# A nanobody against ThiS, substitution by substitution

The binder covers a patch of β-strands and adjoining loops on the sulfur carrier ThiS, a thiamine biosynthesis protein from a Deltaproteobacteria bacterium. Small and aliphatic side chains lie here among charged ones, beside a glycine-rich tail. All structures and binding effects described here are computed predictions, not measurements.

Target sequence: MRSQGLSEETLSIRVNGDLRPLAGGSTIADLLNELGLGARRMAIAVNRCVIPRSRYGEHLLEAGDRVEILEAVGGG

Starting nanobody: QVQLVESGGGLVQTGGSLRLSCAASGRTSSIYGVGWFRQAPGKEREFVSSIIWSDGTTFYANSVKGRFTISRDNAKNTVYLQMNSLKAEDTAVYYCAAGPGPSSVMPFDDLYDYWGQGTQVTVSS

Here is the predicted structure of the unmutated complex.
Amino acid sequence: MRSQGLSEETLSIRVNGDLRPLAGGSTIADLLNELGLGARRMAIAVNRCVIPRSRYGEHLLEAGDRVEILEAVGGG
Amino acid sequence: QVQLVESGGGLVQTGGSLRLSCAASGRTSSIYGVGWFRQAPGKEREFVSSIIWSDGTTFYANSVKGRFTISRDNAKNTVYLQMNSLKAEDTAVYYCAAGPGPSSVMPFDDLYDYWGQGTQVTVSS
């Protein structure tokens, strides 16, 4: 039996201080795509813990998560 | 233990420029990131800019993008903040801060381990 109640699972998270609804089962990568930031270099923290880019596709966001997103500029 | 000393603050007219320096000493090999924060009278301390020590990747608050440039000179263990097109709202005490982990580029001041004493920047209209 497989059931995914996507329409019935809506989470509330904070992104840079603003409340945002998010579908249950969403990853950091999914959030970035919704925000139009998916191709950009970022520094991202969830609940004040930095999450490396290699884990964006696997890190599931949960209700109440506090996400901080900072876009990178330059670098070598 | 890391020591940080800021310099380069002063009085400048609107539209002018200043370059701040943050000289690091001590166990500088442990530094991952360096950030600049500022605090105006009666306001909370706010993030300005940060840099990853090893590869030079930089981050900026929206209010300073295009006007401020953070850079580093690893031979001198020094980080710079070039501030151009200064506005009255840039008036503040500027602090450099550093830390050993990836959170030391984020805008959370309590996640930086080492702090300088600050340098005053005053922008007159």

Numbering is sequential along each chain and follows no antibody scheme. Substitutions are always in the binder. Each step is compared with the parent sequence, the best design up to that point.

## Step 1: Asp55→His, Phe59→Leu, Phe108→Ser

In CDR2, Asp55 forms a backbone hydrogen bond with target Gly76, and Phe59 lies against target Ala43, Leu70, Glu71 and Ala72. Phe108 in CDR3 covers target Ala45, Arg48 and Glu68. What follows from replacing all three?

Prediction: The modelled interface deteriorates sharply, with no reliable placement of the binder. Losing both rings may remove too much packing, though no single substitution can be blamed.

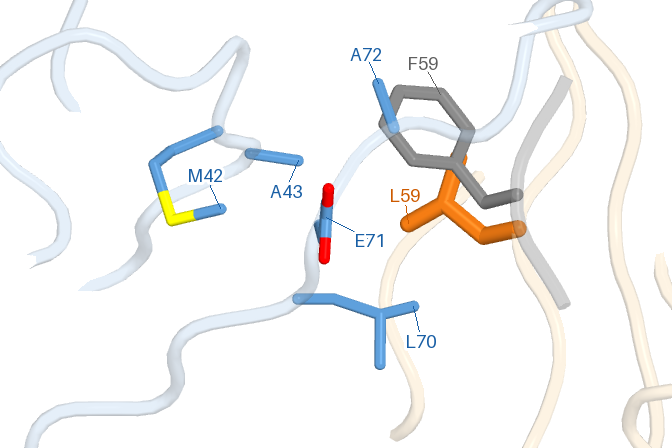
Phe59→Leu near target Ala43, Leu70, Glu71 and Ala72, with the old side chain gray, the new one orange and target residues blue. Dashes in these pictures mark polar contacts in a single prediction; the description keeps to bonds found in a majority of the models.

## Step 2: Asp110→Arg

Asp110 in CDR3 forms a salt bridge with target Arg48. What does reversing its charge do?

Prediction: Predicted binding is far weaker, and the pose becomes uncertain. An attraction probably gives way to repulsion between arginines.

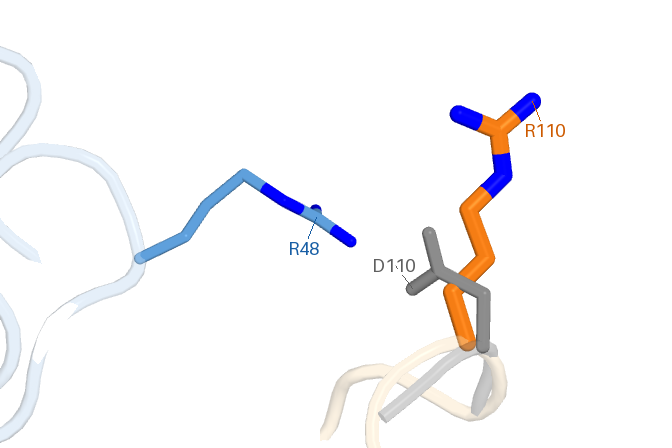
Asp110→Arg beside target Arg48, overlaid on the parent pose.

## Step 3: Thr57→Pro, Thr58→Glu, Ser103→Asp

Thr57 hydrogen-bonds to target Arg41, Thr58 bonds to the backbone of target Val73, and Ser103 grazes target Val50. How does this combination fare?

Prediction: It is computed to be highly unfavorable, leaving no dependable binding mode. Proline may distort CDR2 where it pairs with the target's tail, but its effect is not isolated.

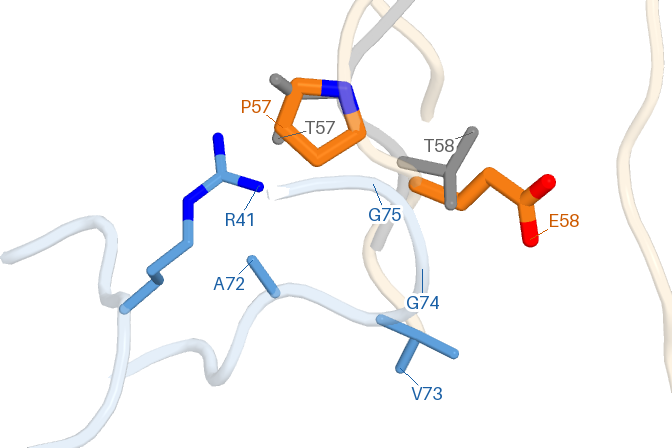
Thr57→Pro and Thr58→Glu near target Arg41, Ala72 and Val73.

## Step 4: Ser103→Glu

Ser103 in CDR3 only just reaches target Val50. What happens with a longer, acidic side chain?

Prediction: The modelled interface improves. Glu103 rests against Val50, probably thanks to its extra reach, and elsewhere binder Lys65 gains a salt bridge with target Glu71. This variant becomes the parent sequence.

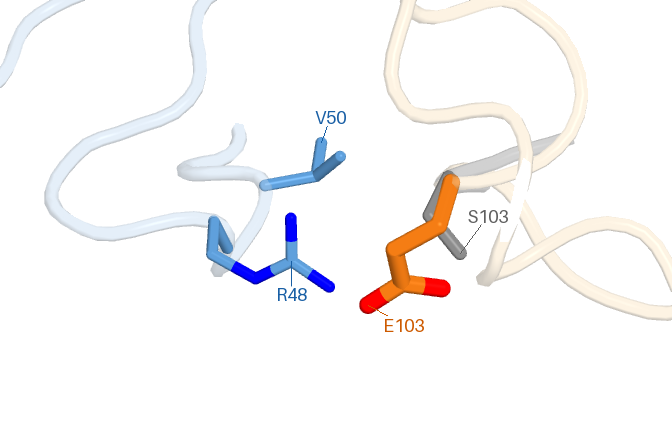
Ser103→Glu beside target Arg48 and Val50.

## Step 5: Phe59→Met, Asp110→Gly, Leu111→Asp

Phe59 covers the patch around target Leu70, while Asp110 pairs with target Arg48 and Leu111 leans on it. What comes of methionine at 59 and moving the acid along one position?

Prediction: The set is predicted to weaken binding greatly, and the complex is poorly defined. Asp111 apparently cannot offset the combined loss of the ring and the original salt bridge.

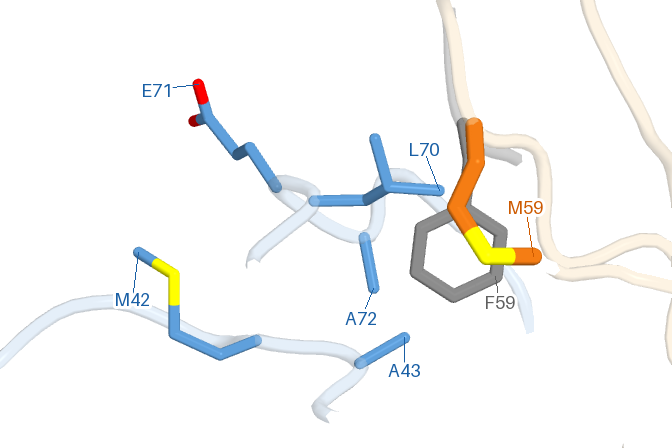
Phe59→Met near target Ala43, Leu70, Glu71 and Ala72.

## Step 6: Phe59→Arg

Phe59 touches target Ala43, Leu70, Glu71 and Ala72. How does arginine do beside that glutamate?

Prediction: Modelled binding is much weaker, with no settled orientation. Despite Glu71, the patch is mostly nonpolar and probably suits a flat ring better than a flexible, charged chain.

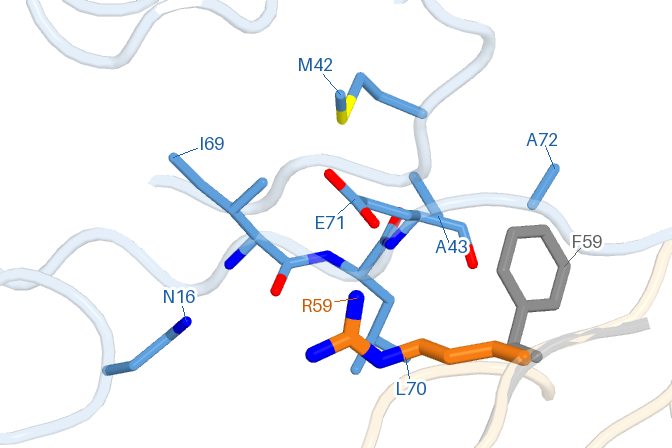
Phe59→Arg overlaid on the parent pose, near target Ala43, Leu70, Glu71 and Ala72.

## Step 7: Asp110→Met

Asp110 pairs with target Arg48. What if its replacement is neutral and flexible?

Prediction: The modelled interface deteriorates severely and the binder's position is unresolved. Methionine brings no repelling charge, so losing the salt bridge appears costly in itself.

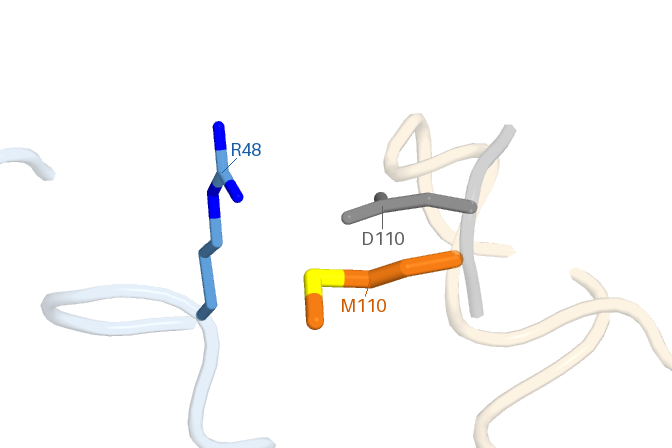
Asp110→Met beside target Arg48.

## Step 8: Asp110→Tyr

Aromatic rings can stack on arginine. How does tyrosine compare with the salt bridge from Asp110 to target Arg48?

Prediction: The swap is computed to be strongly unfavorable, and no trustworthy pose emerges. Any stacking seems a poor exchange for the charge pair.

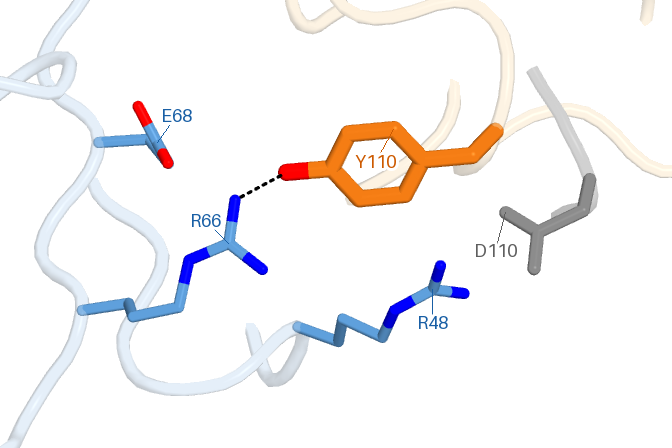
Asp110→Tyr near target Arg48, Arg66 and Glu68.

## Step 9: Asp55→Ser, Pro102→Thr, Phe108→Ile

In the current parent, Asp55 brushes target Arg41 and Gly76. Pro102 sits on target Val50, and Phe108 on target Ala45, Arg48 and Glu68. What is the joint effect?

Prediction: Predicted binding falls steeply, without a credible docked arrangement. Isoleucine may cover less than the ring and threonine may loosen CDR3, but the causes cannot be separated.

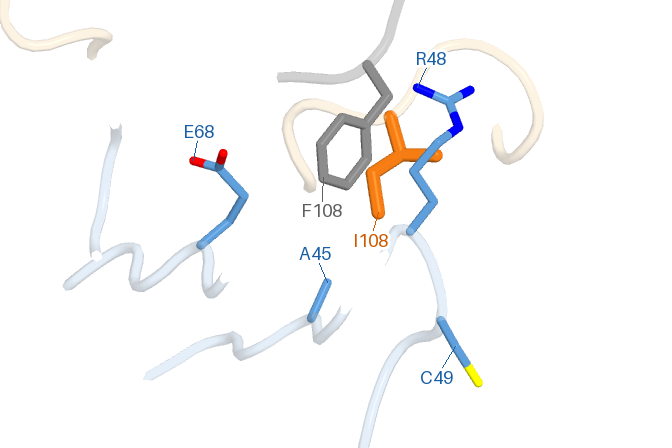
Phe108→Ile near target Ala45, Arg48 and Glu68.

## Step 10: Thr58→Lys, Phe108→Met, Leu111→Phe

Thr58 hydrogen-bonds to target Val73, Phe108 spans target Ala45, Arg48 and Glu68, and Leu111 meets Arg48. How does the interface respond?

Prediction: It deteriorates markedly in the model. Lys58 keeps the backbone pairing with Val73 but loses threonine's additional bond. Phe111 still meets Arg48, Met108 retains only Glu68, and binder Glu103 loses its packing on target Val50. These losses probably add up.

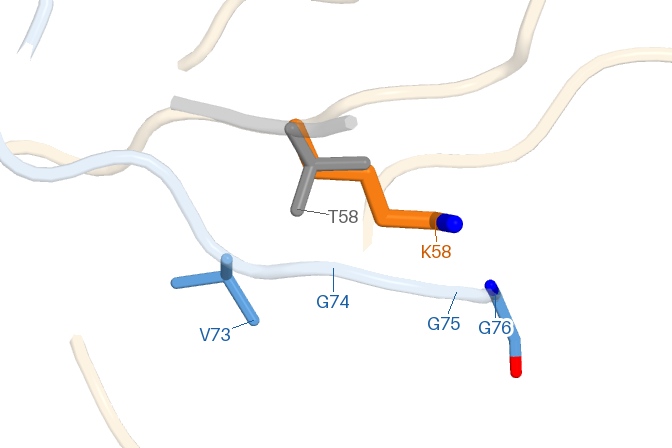
Thr58→Lys beside target Val73, Gly74, Gly75 and Gly76.

## Step 11: Thr57→Ala, Glu103→Asp, Met106→Phe

Thr57 bonds to target Arg41, Glu103 rests on target Val50, and Met106 in CDR3 contacts target Ala43, Ile44, Glu68 and Leu70. What do two smaller residues and a larger one do?

Prediction: Together they are predicted to weaken binding substantially. Phe106 adds target Ala45 and Val50 to its contacts, but Ala57 makes no lasting contact and Asp103 hardly reaches Val50. Binder Phe47 and Pro107 leave Leu70, and the salt bridge from binder Lys65 disappears. The losses seem to outweigh the ring's wider coverage.

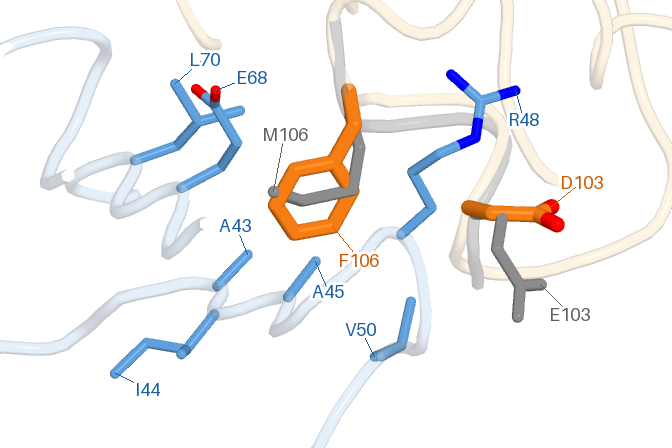
Met106→Phe and Glu103→Asp near target Ala43, Ile44, Ala45, Val50 and Leu70.

## Step 12: Phe108→Asp

Phe108 lies across target Ala45, Arg48 and Glu68. What does an acid do here?

Prediction: Computed binding is far weaker, and the docking is uncertain. Aspartate could attract Arg48, but it probably leaves Ala45 uncovered and may repel Glu68.

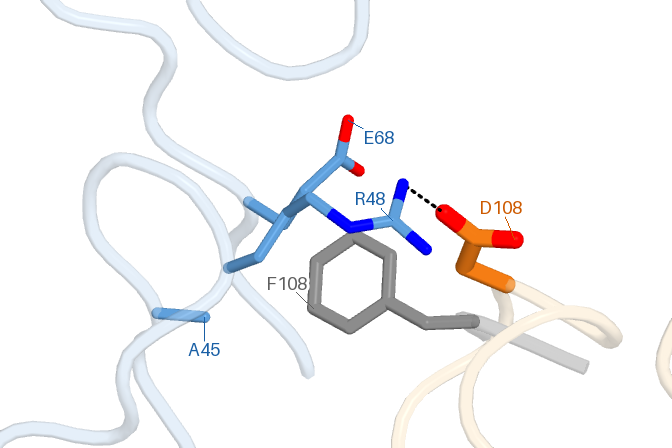
Phe108→Asp near target Ala45, Arg48 and Glu68.

## Step 13: Val105→Pro

Val105 in CDR3 lightly touches target Ala43 and Leu70. What does proline change?

Prediction: It is computed to be very unfavorable, with no clear pose. Such light contacts do not explain the result; proline may bend the loop that presents Met106 and Phe108.

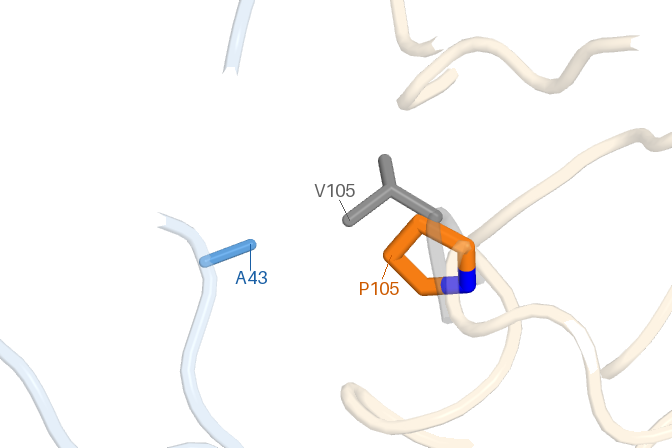
Val105→Pro beside target Ala43.

## Step 14: Asp55→Trp, Phe59→Glu, Glu103→Pro

Asp55 skims target Arg41 and Gly76, Phe59 covers target Leu70 and its neighbors, and Glu103 contacts target Val50. Where do these replacements lead?

Prediction: Modelled binding weakens drastically, and the binder has no well-supported position. A charge on the mostly nonpolar patch, close to target Glu71, is one plausible contributor.

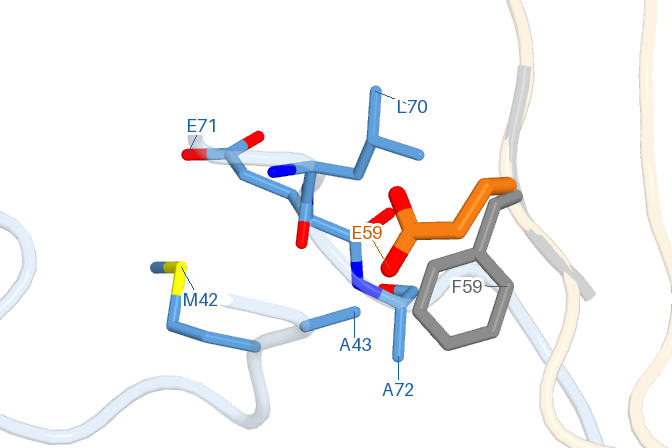
Phe59→Glu overlaid on the parent pose, near target Ala43, Leu70, Glu71 and Ala72.

## Step 15: Thr57→Asn, Met106→Leu, Leu111→Phe

Thr57 bonds to target Arg41, Met106 lies on the target strands around Ile44 and Leu70, and Leu111 touches target Arg48. Each keeps its polar or nonpolar character, so what happens?

Prediction: The modelled interface deteriorates heavily and no convincing complex forms. Side-chain shape may matter as well as polarity, though the responsible position is unclear.

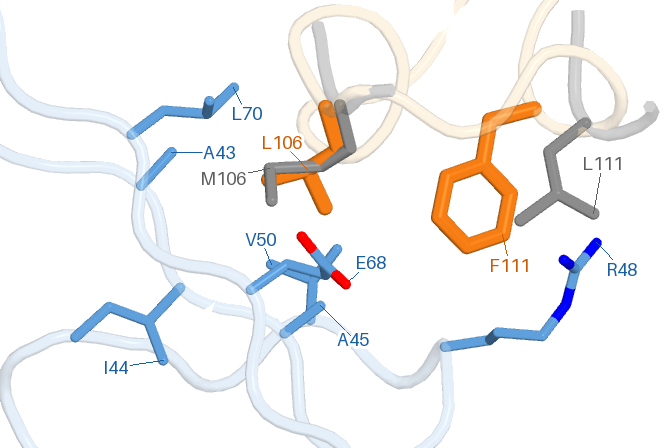
Met106→Leu and Leu111→Phe near target Ala43, Ile44, Arg48, Glu68 and Leu70.

## Step 16: Gly56→Asn, Phe59→Tyr, Asp110→Leu

Gly56 grazes target Gly75, Phe59 covers target Ala43, Leu70, Glu71 and Ala72, and Asp110 pairs with target Arg48. How does this trio compare with the parent?

Prediction: Predicted binding is weaker, though the binder stays docked. Asn56 still grazes Gly75, and Tyr59 keeps the ring's contacts. Leu110 only brushes Arg48, and binder Lys65 loses target Glu71. The missing salt bridges probably explain the decline, yet a pose evidently can survive without Asp110.

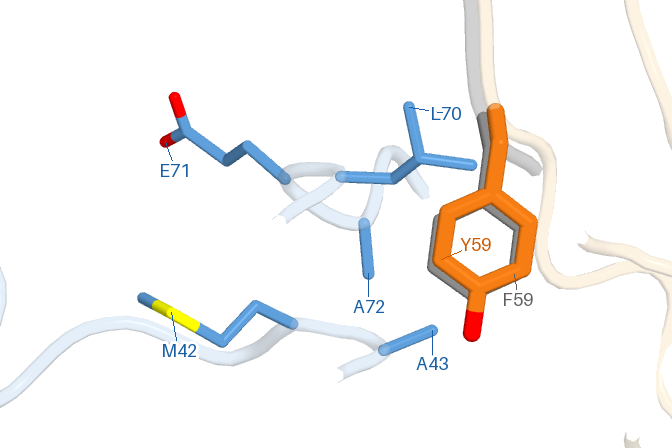
Phe59→Tyr near target Ala43, Leu70, Glu71 and Ala72.

## Step 17: Thr57→Ile, Phe59→Ala, Phe108→Thr

Thr57 bonds to target Arg41, while Phe59 and Phe108 cover the patches around target Leu70 and Ala45, respectively. What results from changing them together?

Prediction: The combination is computed to be deeply unfavorable, leaving the pose in doubt. As in step 1, removing both rings probably strips away much of the packing.

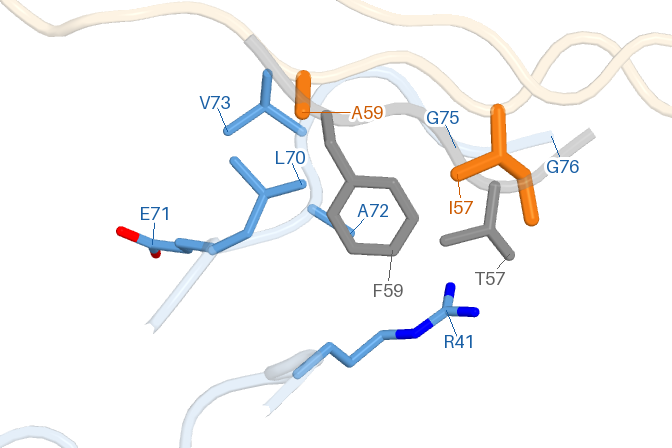
Phe59→Ala and Thr57→Ile near target Arg41, Leu70, Glu71 and Ala72.

## Step 18: Met106→Phe, Phe108→Tyr, Leu111→Lys

Met106 contacts target Ala43, Ile44, Glu68 and Leu70. Phe108 covers target Ala45, Arg48 and Glu68, and Leu111 leans on Arg48. What does this revision of CDR3 do?

Prediction: Predicted binding is stronger, and all three substitutions are kept. Phe106 extends to target Ala45 and Val50, Tyr108 preserves the ring's contacts, and Lys111 only skims Arg48. Binder Thr57 gains target Ala72, while binder Phe47 and Pro107 leave Leu70. Broader aromatic coverage may help, but Phe106 also appeared in step 11, so the credit belongs to the combination.

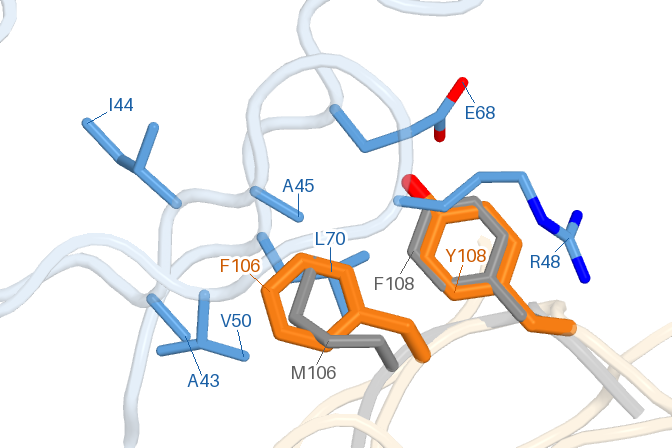
Met106→Phe and Phe108→Tyr near target Ala43, Ala45, Arg48, Val50, Glu68 and Leu70.

## The resulting design

The best design carries Ser103→Glu, Met106→Phe, Phe108→Tyr and Leu111→Lys. Its interface is modelled with confidence, and its predicted binding is far stronger than that of the starting nanobody.

Final sequence: QVQLVESGGGLVQTGGSLRLSCAASGRTSSIYGVGWFRQAPGKEREFVSSIIWSDGTTFYANSVKGRFTISRDNAKNTVYLQMNSLKAEDTAVYYCAAGPGPESVFPYDDKYDYWGQGTQVTVSS

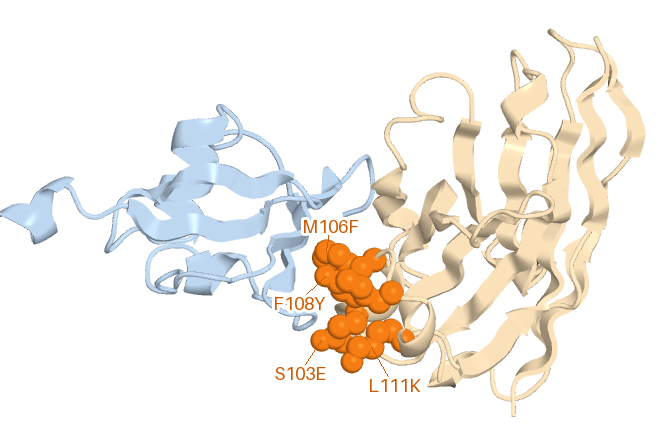
The final complex, with the target pale blue, the binder pale orange and side chains that differ from the start as orange spheres.

## What this target wants from a binder

The predictions favor aromatic rings over the target's strands: binder Phe59 on Ala43, Leu70, Glu71 and Ala72, and phenylalanine or tyrosine at binder position 108 on Ala45, Arg48 and Glu68. Binder Phe106 suits the surface between them when accompanied by Tyr108 and Lys111.

Around these rings, they favor binder Asp110 paired with target Arg48, and binder Thr58 hydrogen-bonded to the backbone of target Val73, with Thr57 resting on target Ala72. Binder Pro102 and Glu103 cover target Val50, and in the final model Glu103 also bonds to its backbone.

The clearest things to avoid, each computed to be unfavorable alone, are arginine at binder position 59, aspartate at 108, proline at 105, and arginine, methionine or tyrosine at 110. Non-aromatic residues at 59 or 108 fare poorly in every variant tried, though mostly alongside other substitutions.